The target is an ATP-binding protein from Mycobacteriales, or possibly one domain of it. Its binding site runs along the exposed edge of a β-strand and the helix beside it, where hydrophobic side chains lie among acidic ones. The binder is a 120-residue nanobody.

Target sequence: MMTHRGGRHMAVEVKIGITDSPRELTIASTLTSDKAFAEVEAALGGKQQLLSLVDDKGARYLIPVTKIAYVEVGASENRRVGFGS

Starting nanobody: QVQLQESGGGLVQPGGSLRLSCAASGSRILFILMGWYRQTPGNQRELVATIRLDGSATYADSLKGRFTISRENAENTVYLQMNSLKPEDTAIYYCKYDRGSYSDGGGAYWGQGTQVTVSS

Predicted complex (target, then binder):
């Protein structure tokens, strides 16, 4: 338990587009980018009725698959910030 | 951010077949609905086919039975198998990620297009 705050920060933004709405949900996932993508693909590509995701604060989101237009899984890196330090 | 790249177009004789592909790069987006569109000279882009993440597909009525859309989710790729091609299928084919058309937030990602020419 004590190592869950050890050092590495690997939060990945999972953005969920909702059908019939311009609204986009953003969930900060503790999964790696590859694992988050694989889990989302498995849930939405199968016969499941709900996508279930847990954010970095332990909150669980249950989203009906029929209400999802897309899911974007962010990259799990920090090169985007452009710093050299 | 997201970039779509079509490939597989070319010149083919009437009755021939082509397989188009479209791959997304940039961000890892898993779209529930993706599609193929085409545009002929002097006309607006028209829908060819759409496919949901679970593989269910919808086709323009005029193309029923000749074209098959499919997707490979692990490769973030969508395909269009075109059989029994006719000269009227000559067009630029575009893939599109559709985020929904809403008044203030709708966005679409389009590929650059791949030319399909059906000529004897």
């Amino acid at each position: 338990m004590m190592t869950h705050r050890g050092g590495r920060h690997m939060a990945v933004e999972v953005k969920i587009g909702i059908t019939d709405s311009p609204r986009e949900l953003t969930i900060a996932s503790t999964l790696t980018s590859d694992k988050a993508f694989a889990e989302v693909e498995a849930a939405l590509g199968g016969k499941q009725q709900l996508l279930s995701l847990v954010d970095d604060k332990g909150a669980r989101y249950l989203i009906p698959v029929t209400k999802i237009a897309y899911v974007e899984v962010g990259a799990s890196e920090n090169r985007r910030v452009g710093f050299g330090s | 951010q997201v970039q779509l790249q079509e490939s597989g177009g070319g010149l083919v004789q009437p009755g021939g077949s082509l397989r188009l592909s479209c791959a997304a790069s940039g961000s890892r987006i898993l779209f529930i609905l993706m599609g193929w569109y085409r545009q002929t000279p002097g006309n607006q882009r028209e829908l060819v086919a759409t496919i949901r993440l679970d593989g269910s597909a919808t086709y323009a009525d005029s193309l029923k039975g000749r074209f098959t859309i499919s997707r490979e989710n692990a490769e973030n790729t969508v395909y269009l198998q075109m059989n029994s091609l006719k000269p009227e299928d000559t067009a630029i084919y575009y893939c599109k990620y559709d985020r929904g058309s809403y008044s203030d937030g709708g966005g679409a990602y389009w590929g650059q297009g791949t030319q399909v020419t059906v000529s004897s």

All structures and binding outcomes here are computed, not measured. Numbering is sequential along each chain, not by an antibody scheme. Each candidate is made from the parent, the best design so far, and compared with it. Edited residues belong to the binder, and the residues they contact belong to the target.

The first candidate changes leucine 30 to glycine and phenylalanine 31 to leucine, both in CDR1. Leu30 rests against Phe37, Val40 and Glu41 and pairs its backbone with Val71, while Phe31 lies against Tyr70. Following these edits, the target is predicted to be bound less well. No reliable pose emerges, perhaps because hydrophobic surface is lost.

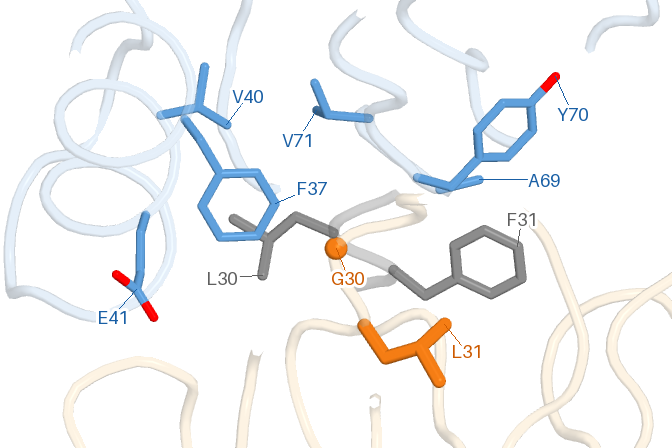
Leucine 30 to glycine and phenylalanine 31 to leucine near target Phe37, Val40 and Tyr70, with old side chains gray, new ones orange and target residues blue. The close-ups each come from a single predicted structure, whose polar contacts are dashed; a bond that most other predictions lack is treated as absent in the text.

The next changes leucine 30 to glutamine and isoleucine 32 to tyrosine. Leu30 faces the helix, and Ile32 touches Leu44, Ile68 and Ala69. Predicted binding goes down, and the pose is uncertain. A polar group at 30 or a bulky ring at 32 could be responsible.

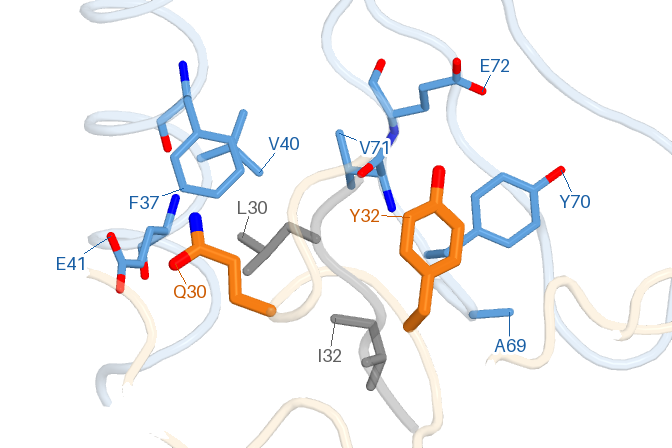
Leucine 30 to glutamine and isoleucine 32 to tyrosine, overlaid on the parent's pose near target Phe37, Val40 and Ala69.

Isoleucine 29 to proline alters a residue lying across Tyr70 and Glu72. Against the parent, this candidate ranks lower for predicted binding and has no dependable pose. Proline may distort a stretch whose neighboring residues pair with the target's strand.

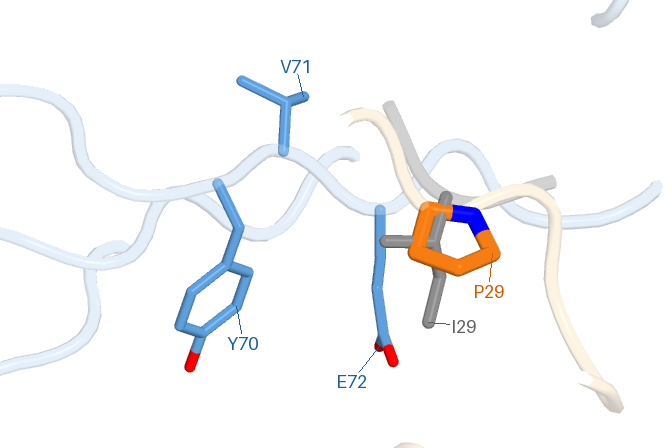
Isoleucine 29 to proline, beside target Tyr70, Val71 and Glu72.

Isoleucine 32 to glutamine replaces the side chain touching Leu44, Ile68 and Ala69. Predicted affinity is greatly improved, and this becomes the parent. Gln32 keeps the backbone pairing with Ala69 and adds hydrogen bonds to the backbone of Val65 and Ile68. Its amide probably satisfies polar groups that isoleucine cannot.

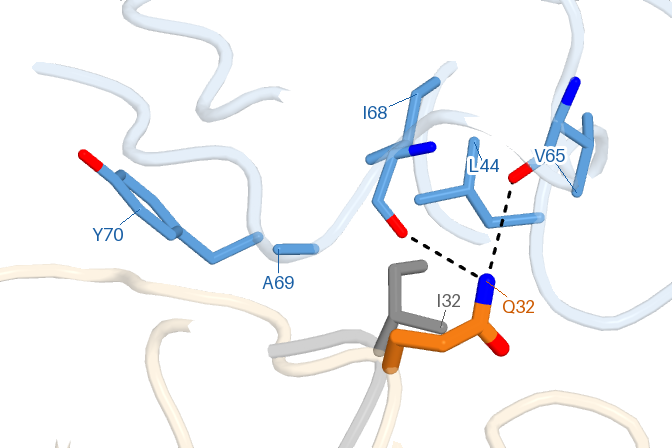
Isoleucine 32 to glutamine, among target Leu44, Val65, Ile68 and Ala69.

Isoleucine 29 to valine shortens the side chain over Tyr70 and Glu72. The edit leaves predicted binding about unchanged and is not kept. Valine reaches both residues, so the extra carbon seems dispensable.

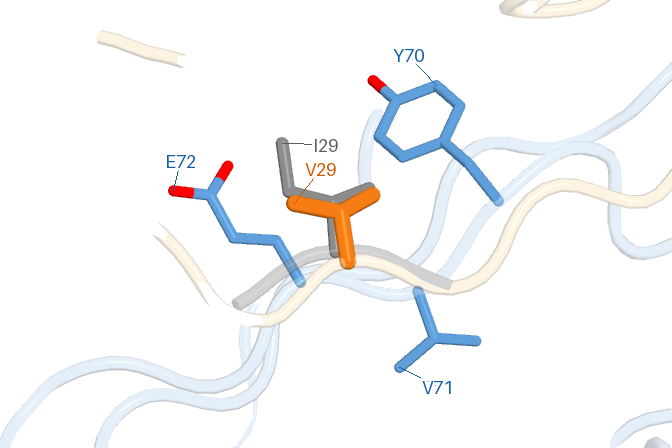
Isoleucine 29 to valine, beside target Tyr70 and Glu72.

Arginine 28 to methionine comes with glutamine 32 to phenylalanine. Arg28 forms a salt bridge with Asp34, leans on Phe37 and pairs with the Val73 backbone, while Gln32 bonds to Val65 and Ile68. The target is now expected to be bound far less well. No pose is reliable, but neither new side chain could supply the old polar interactions.

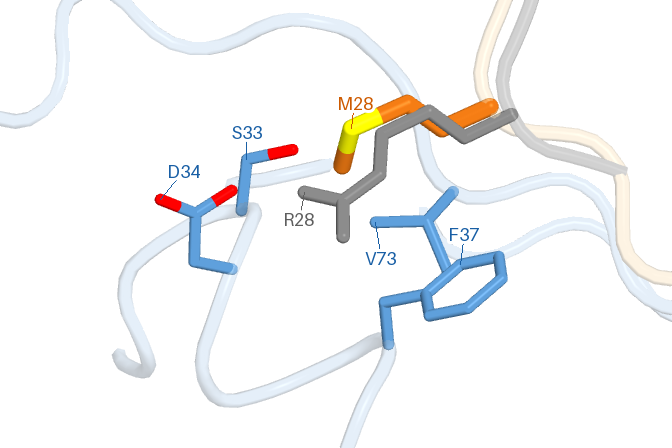
Arginine 28 to methionine, near target Ser33, Asp34, Phe37 and Val73.

Isoleucine 29 to valine returns with leucine 53 to serine. Ile29 covers Tyr70 and Glu72, and Leu53, in CDR2, touches Leu44. Predicted binding goes up, and both edits enter the parent. Ser53 still touches Leu44 and now hydrogen-bonds to its backbone, and the binder's Leu30 also reaches Leu44. Since valine alone was neutral, serine probably supplies the gain.

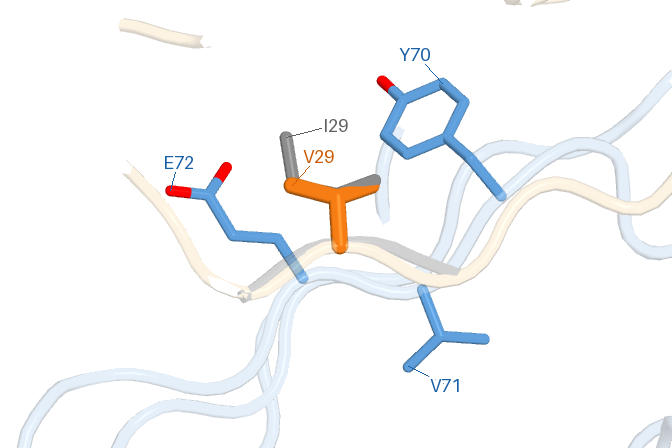
Isoleucine 29 to valine, next to target Tyr70, Val71 and Glu72.

Phenylalanine 31 to tyrosine and serine 53 to glycine alter the contacts with Tyr70 and Leu44, respectively. The candidate ranks far below the parent in predicted binding, with an unresolved pose. Losing the serine hydroxyl may matter, as may adding one to the ring.

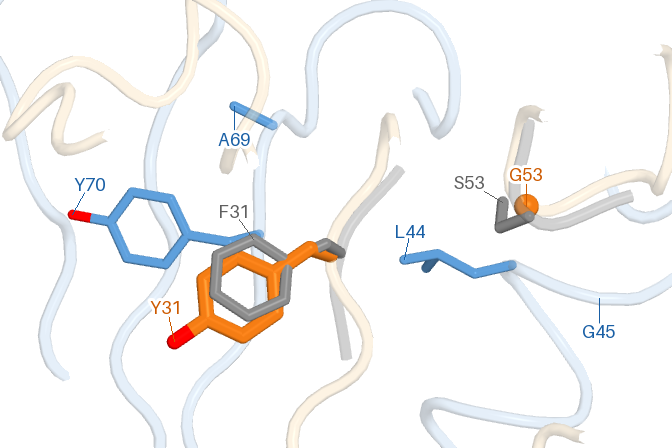
Phenylalanine 31 to tyrosine and serine 53 to glycine, overlaid on the parent's pose near target Leu44 and Tyr70.

Leucine 30 to tryptophan accompanies arginine 99 to isoleucine. Leu30 sits against Phe37, Val40, Glu41 and Leu44, and Arg99, in CDR3, hydrogen-bonds to Tyr70. Predicted affinity is severely compromised. Trp30 reaches Tyr70 and Val71, but Ile99 only touches Tyr70, and the binder's Ser53 and Ala74 lose contacts with the helix. The large ring may push the helix away, though the missing arginine could also contribute.

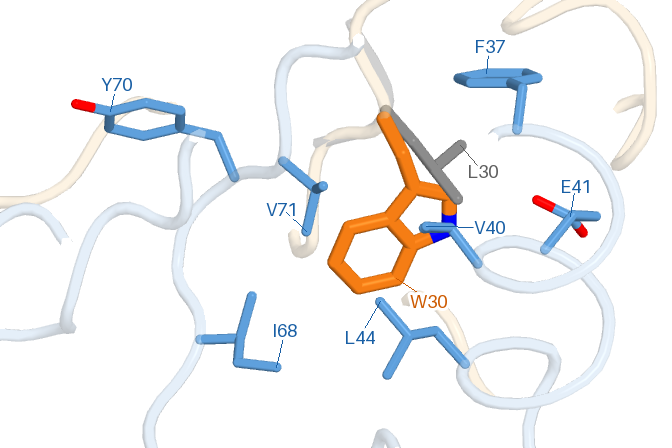
Leucine 30 to tryptophan, among target Phe37, Val40, Leu44 and Val71.

Leucine 30 to arginine and phenylalanine 31 to tryptophan replace the residues facing the helix and Tyr70. Together they greatly weaken predicted binding, leaving no credible pose. Charge in a hydrophobic patch and added bulk are both plausible causes.

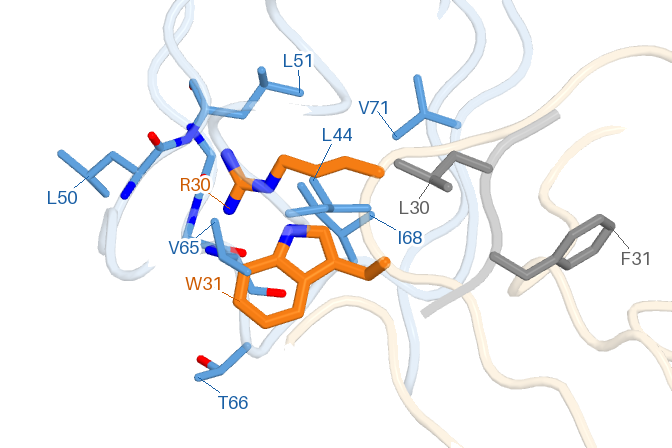
Leucine 30 to arginine and phenylalanine 31 to tryptophan, overlaid on the parent's pose with target Leu44, Ile68 and Val71.

Glycine 26 to lysine is paired with leucine 30 to valine. Gly26 has no steady contact, whereas Leu30 lies on the helix's hydrophobic patch. Following these edits, the target is predicted to be bound better, and both are carried forward. Lys26 forms a salt bridge with Glu72, and Val30 retains Phe37, Val40 and Leu44. The binder's Arg28 and Asp54 gain hydrogen bonds to the backbone of Ser33 and Leu44, respectively, while its Ser27 leaves Glu72 and its Val29 leaves Tyr70. The new charge pair or a closer fit could explain the gain.

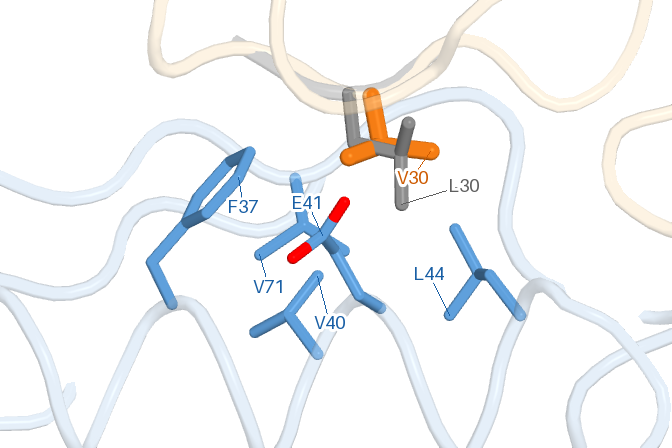
Leucine 30 to valine, facing target Phe37, Val40 and Leu44.

Tyrosine 102 to histidine changes a CDR3 residue resting on Asp20. Predicted binding stays about level, and the parent stands. Histidine makes the same contact, suggesting that either ring serves.

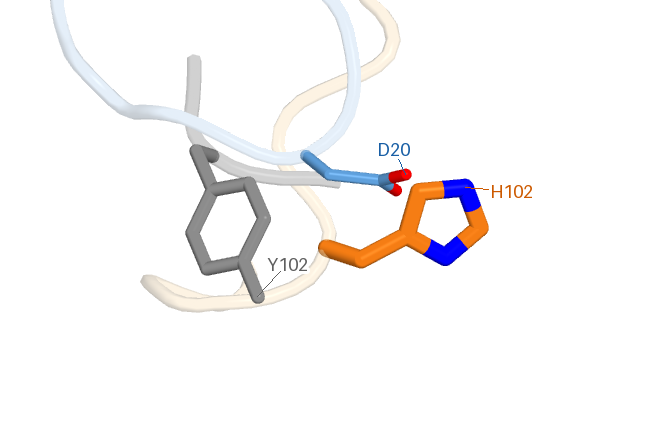
Tyrosine 102 to histidine beside target Asp20, with the parent overlaid on the new pose.

Glycine 100 to tyrosine comes with tyrosine 102 to arginine. Gly100 grazes Ala69, and Tyr102 rests on Asp20. The candidate ranks about equal in predicted binding and is not kept. Tyr100 touches Thr19 and pairs with the Asp20 backbone, while Arg102 only brushes Asp20. Gain and loss may cancel, or this loop may contribute little.

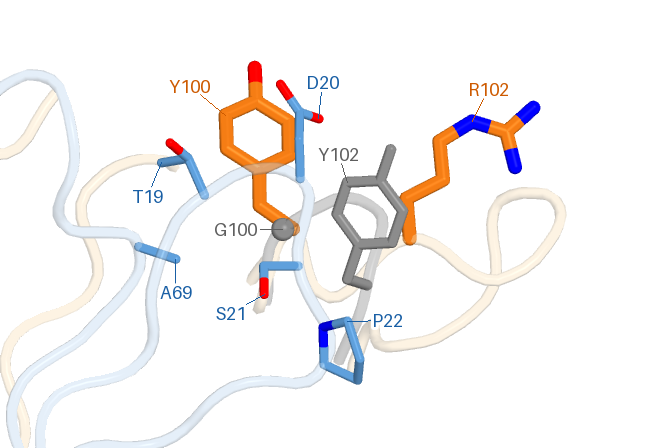
Glycine 100 to tyrosine and tyrosine 102 to arginine, near target Thr19, Asp20 and Ala69.

Valine 29 to arginine replaces a side chain touching Glu72. Predicted affinity is reduced. Arg29 forms a salt bridge with Glu72, but the binder's Lys26 loses its own. The two positive groups apparently compete for one carboxylate.

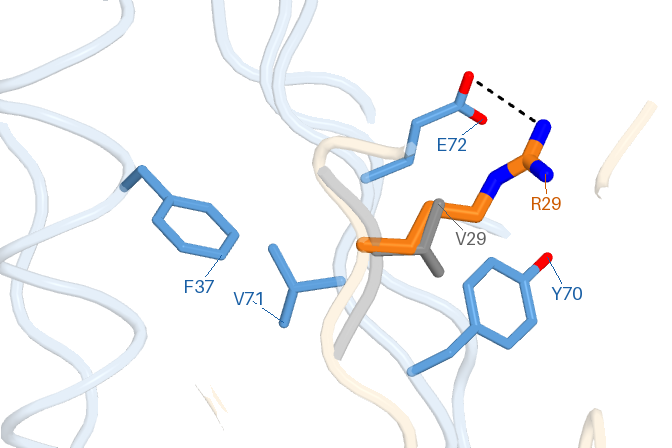
Valine 29 to arginine, near target Tyr70 and Glu72.

Phenylalanine 31 to asparagine joins aspartate 54 to asparagine. Phe31 lies on Tyr70, while Asp54 touches Gly45 and pairs with the Leu44 backbone. The edits sharply weaken predicted binding, and the pose is uncertain. Loss of the aromatic contact is a plausible cause, though it is not tested alone.

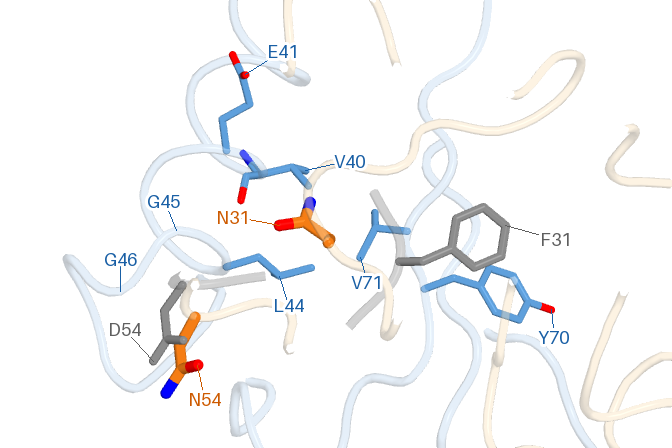
Phenylalanine 31 to asparagine and aspartate 54 to asparagine, overlaid on the parent's pose near target Leu44, Gly45 and Tyr70.

Arginine 28 to tyrosine comes with valine 30 to alanine. Arg28 engages Ser33, Asp34 and Phe37, and Val30 touches Phe37, Val40 and Leu44. The target is expected to be bound far less well, and no firm pose appears. Losing either the salt bridge or hydrophobic bulk could account for this.

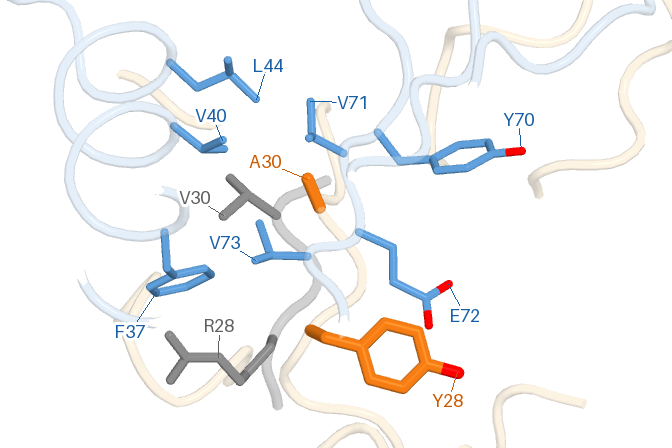
Arginine 28 to tyrosine and valine 30 to alanine, overlaid on the parent's pose near target Phe37, Val40 and Leu44.

Valine 29 to glycine removes the side chain against Glu72. Predicted binding goes down. Gly29 scarcely meets the target, the salt bridge from the binder's Lys26 disappears, and the binder's own Glu72 approaches the like-charged target Glu41. A more flexible loop may let the interface shift.

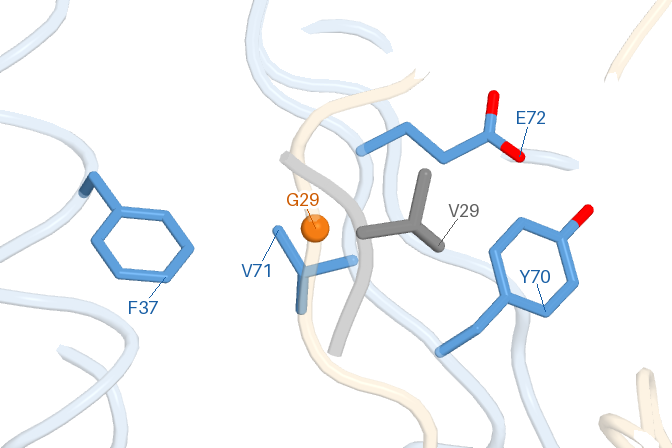
Valine 29 to glycine, near target Phe37, Val71 and Glu72.

The best design therefore carries glycine 26 to lysine, isoleucine 29 to valine, leucine 30 to valine, isoleucine 32 to glutamine and leucine 53 to serine. It is predicted to bind far better than the starting nanobody, with a confidently modelled interface.

Final nanobody: QVQLQESGGGLVQPGGSLRLSCAASKSRVVFQLMGWYRQTPGNQRELVATIRSDGSATYADSLKGRFTISRENAENTVYLQMNSLKPEDTAIYYCKYDRGSYSDGGGAYWGQGTQVTVSS

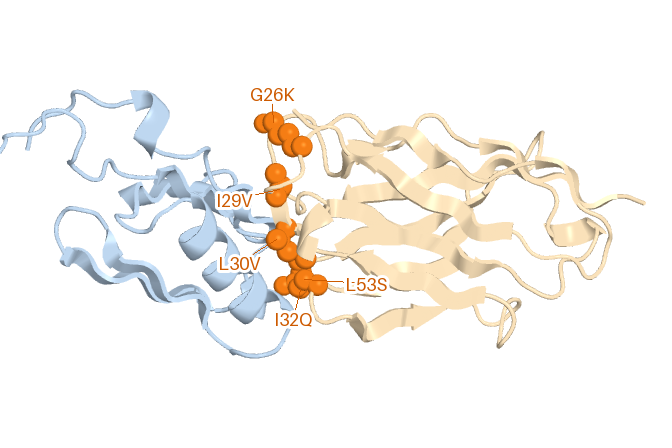
The final complex, with the target pale blue, the binder pale orange and side chains that differ from the start as orange spheres.

The predictions favor an interface carried by CDR1, with binder positions 28, 30 and 32 pairing along the backbone of target Val73, Val71 and Ala69. The clearest preference is glutamine at 32, bonding to the backbone of target Val65 and Ile68. Position 29 suits valine or isoleucine, and a serine at 53 can reach the backbone of target Leu44. Evidence from combined edits also favors lysine at 26 for target Glu72, arginine at 28 for target Asp34, a medium-sized aliphatic residue at 30 for target Phe37, Val40 and Leu44, and phenylalanine at 31 for target Tyr70. Binder positions 100 and 102 appear tolerant. The predictions disfavor proline, glycine or a competing positive charge at 29 and, less certainly, aromatic rings at 32 and tiny, polar or oversized side chains at 30.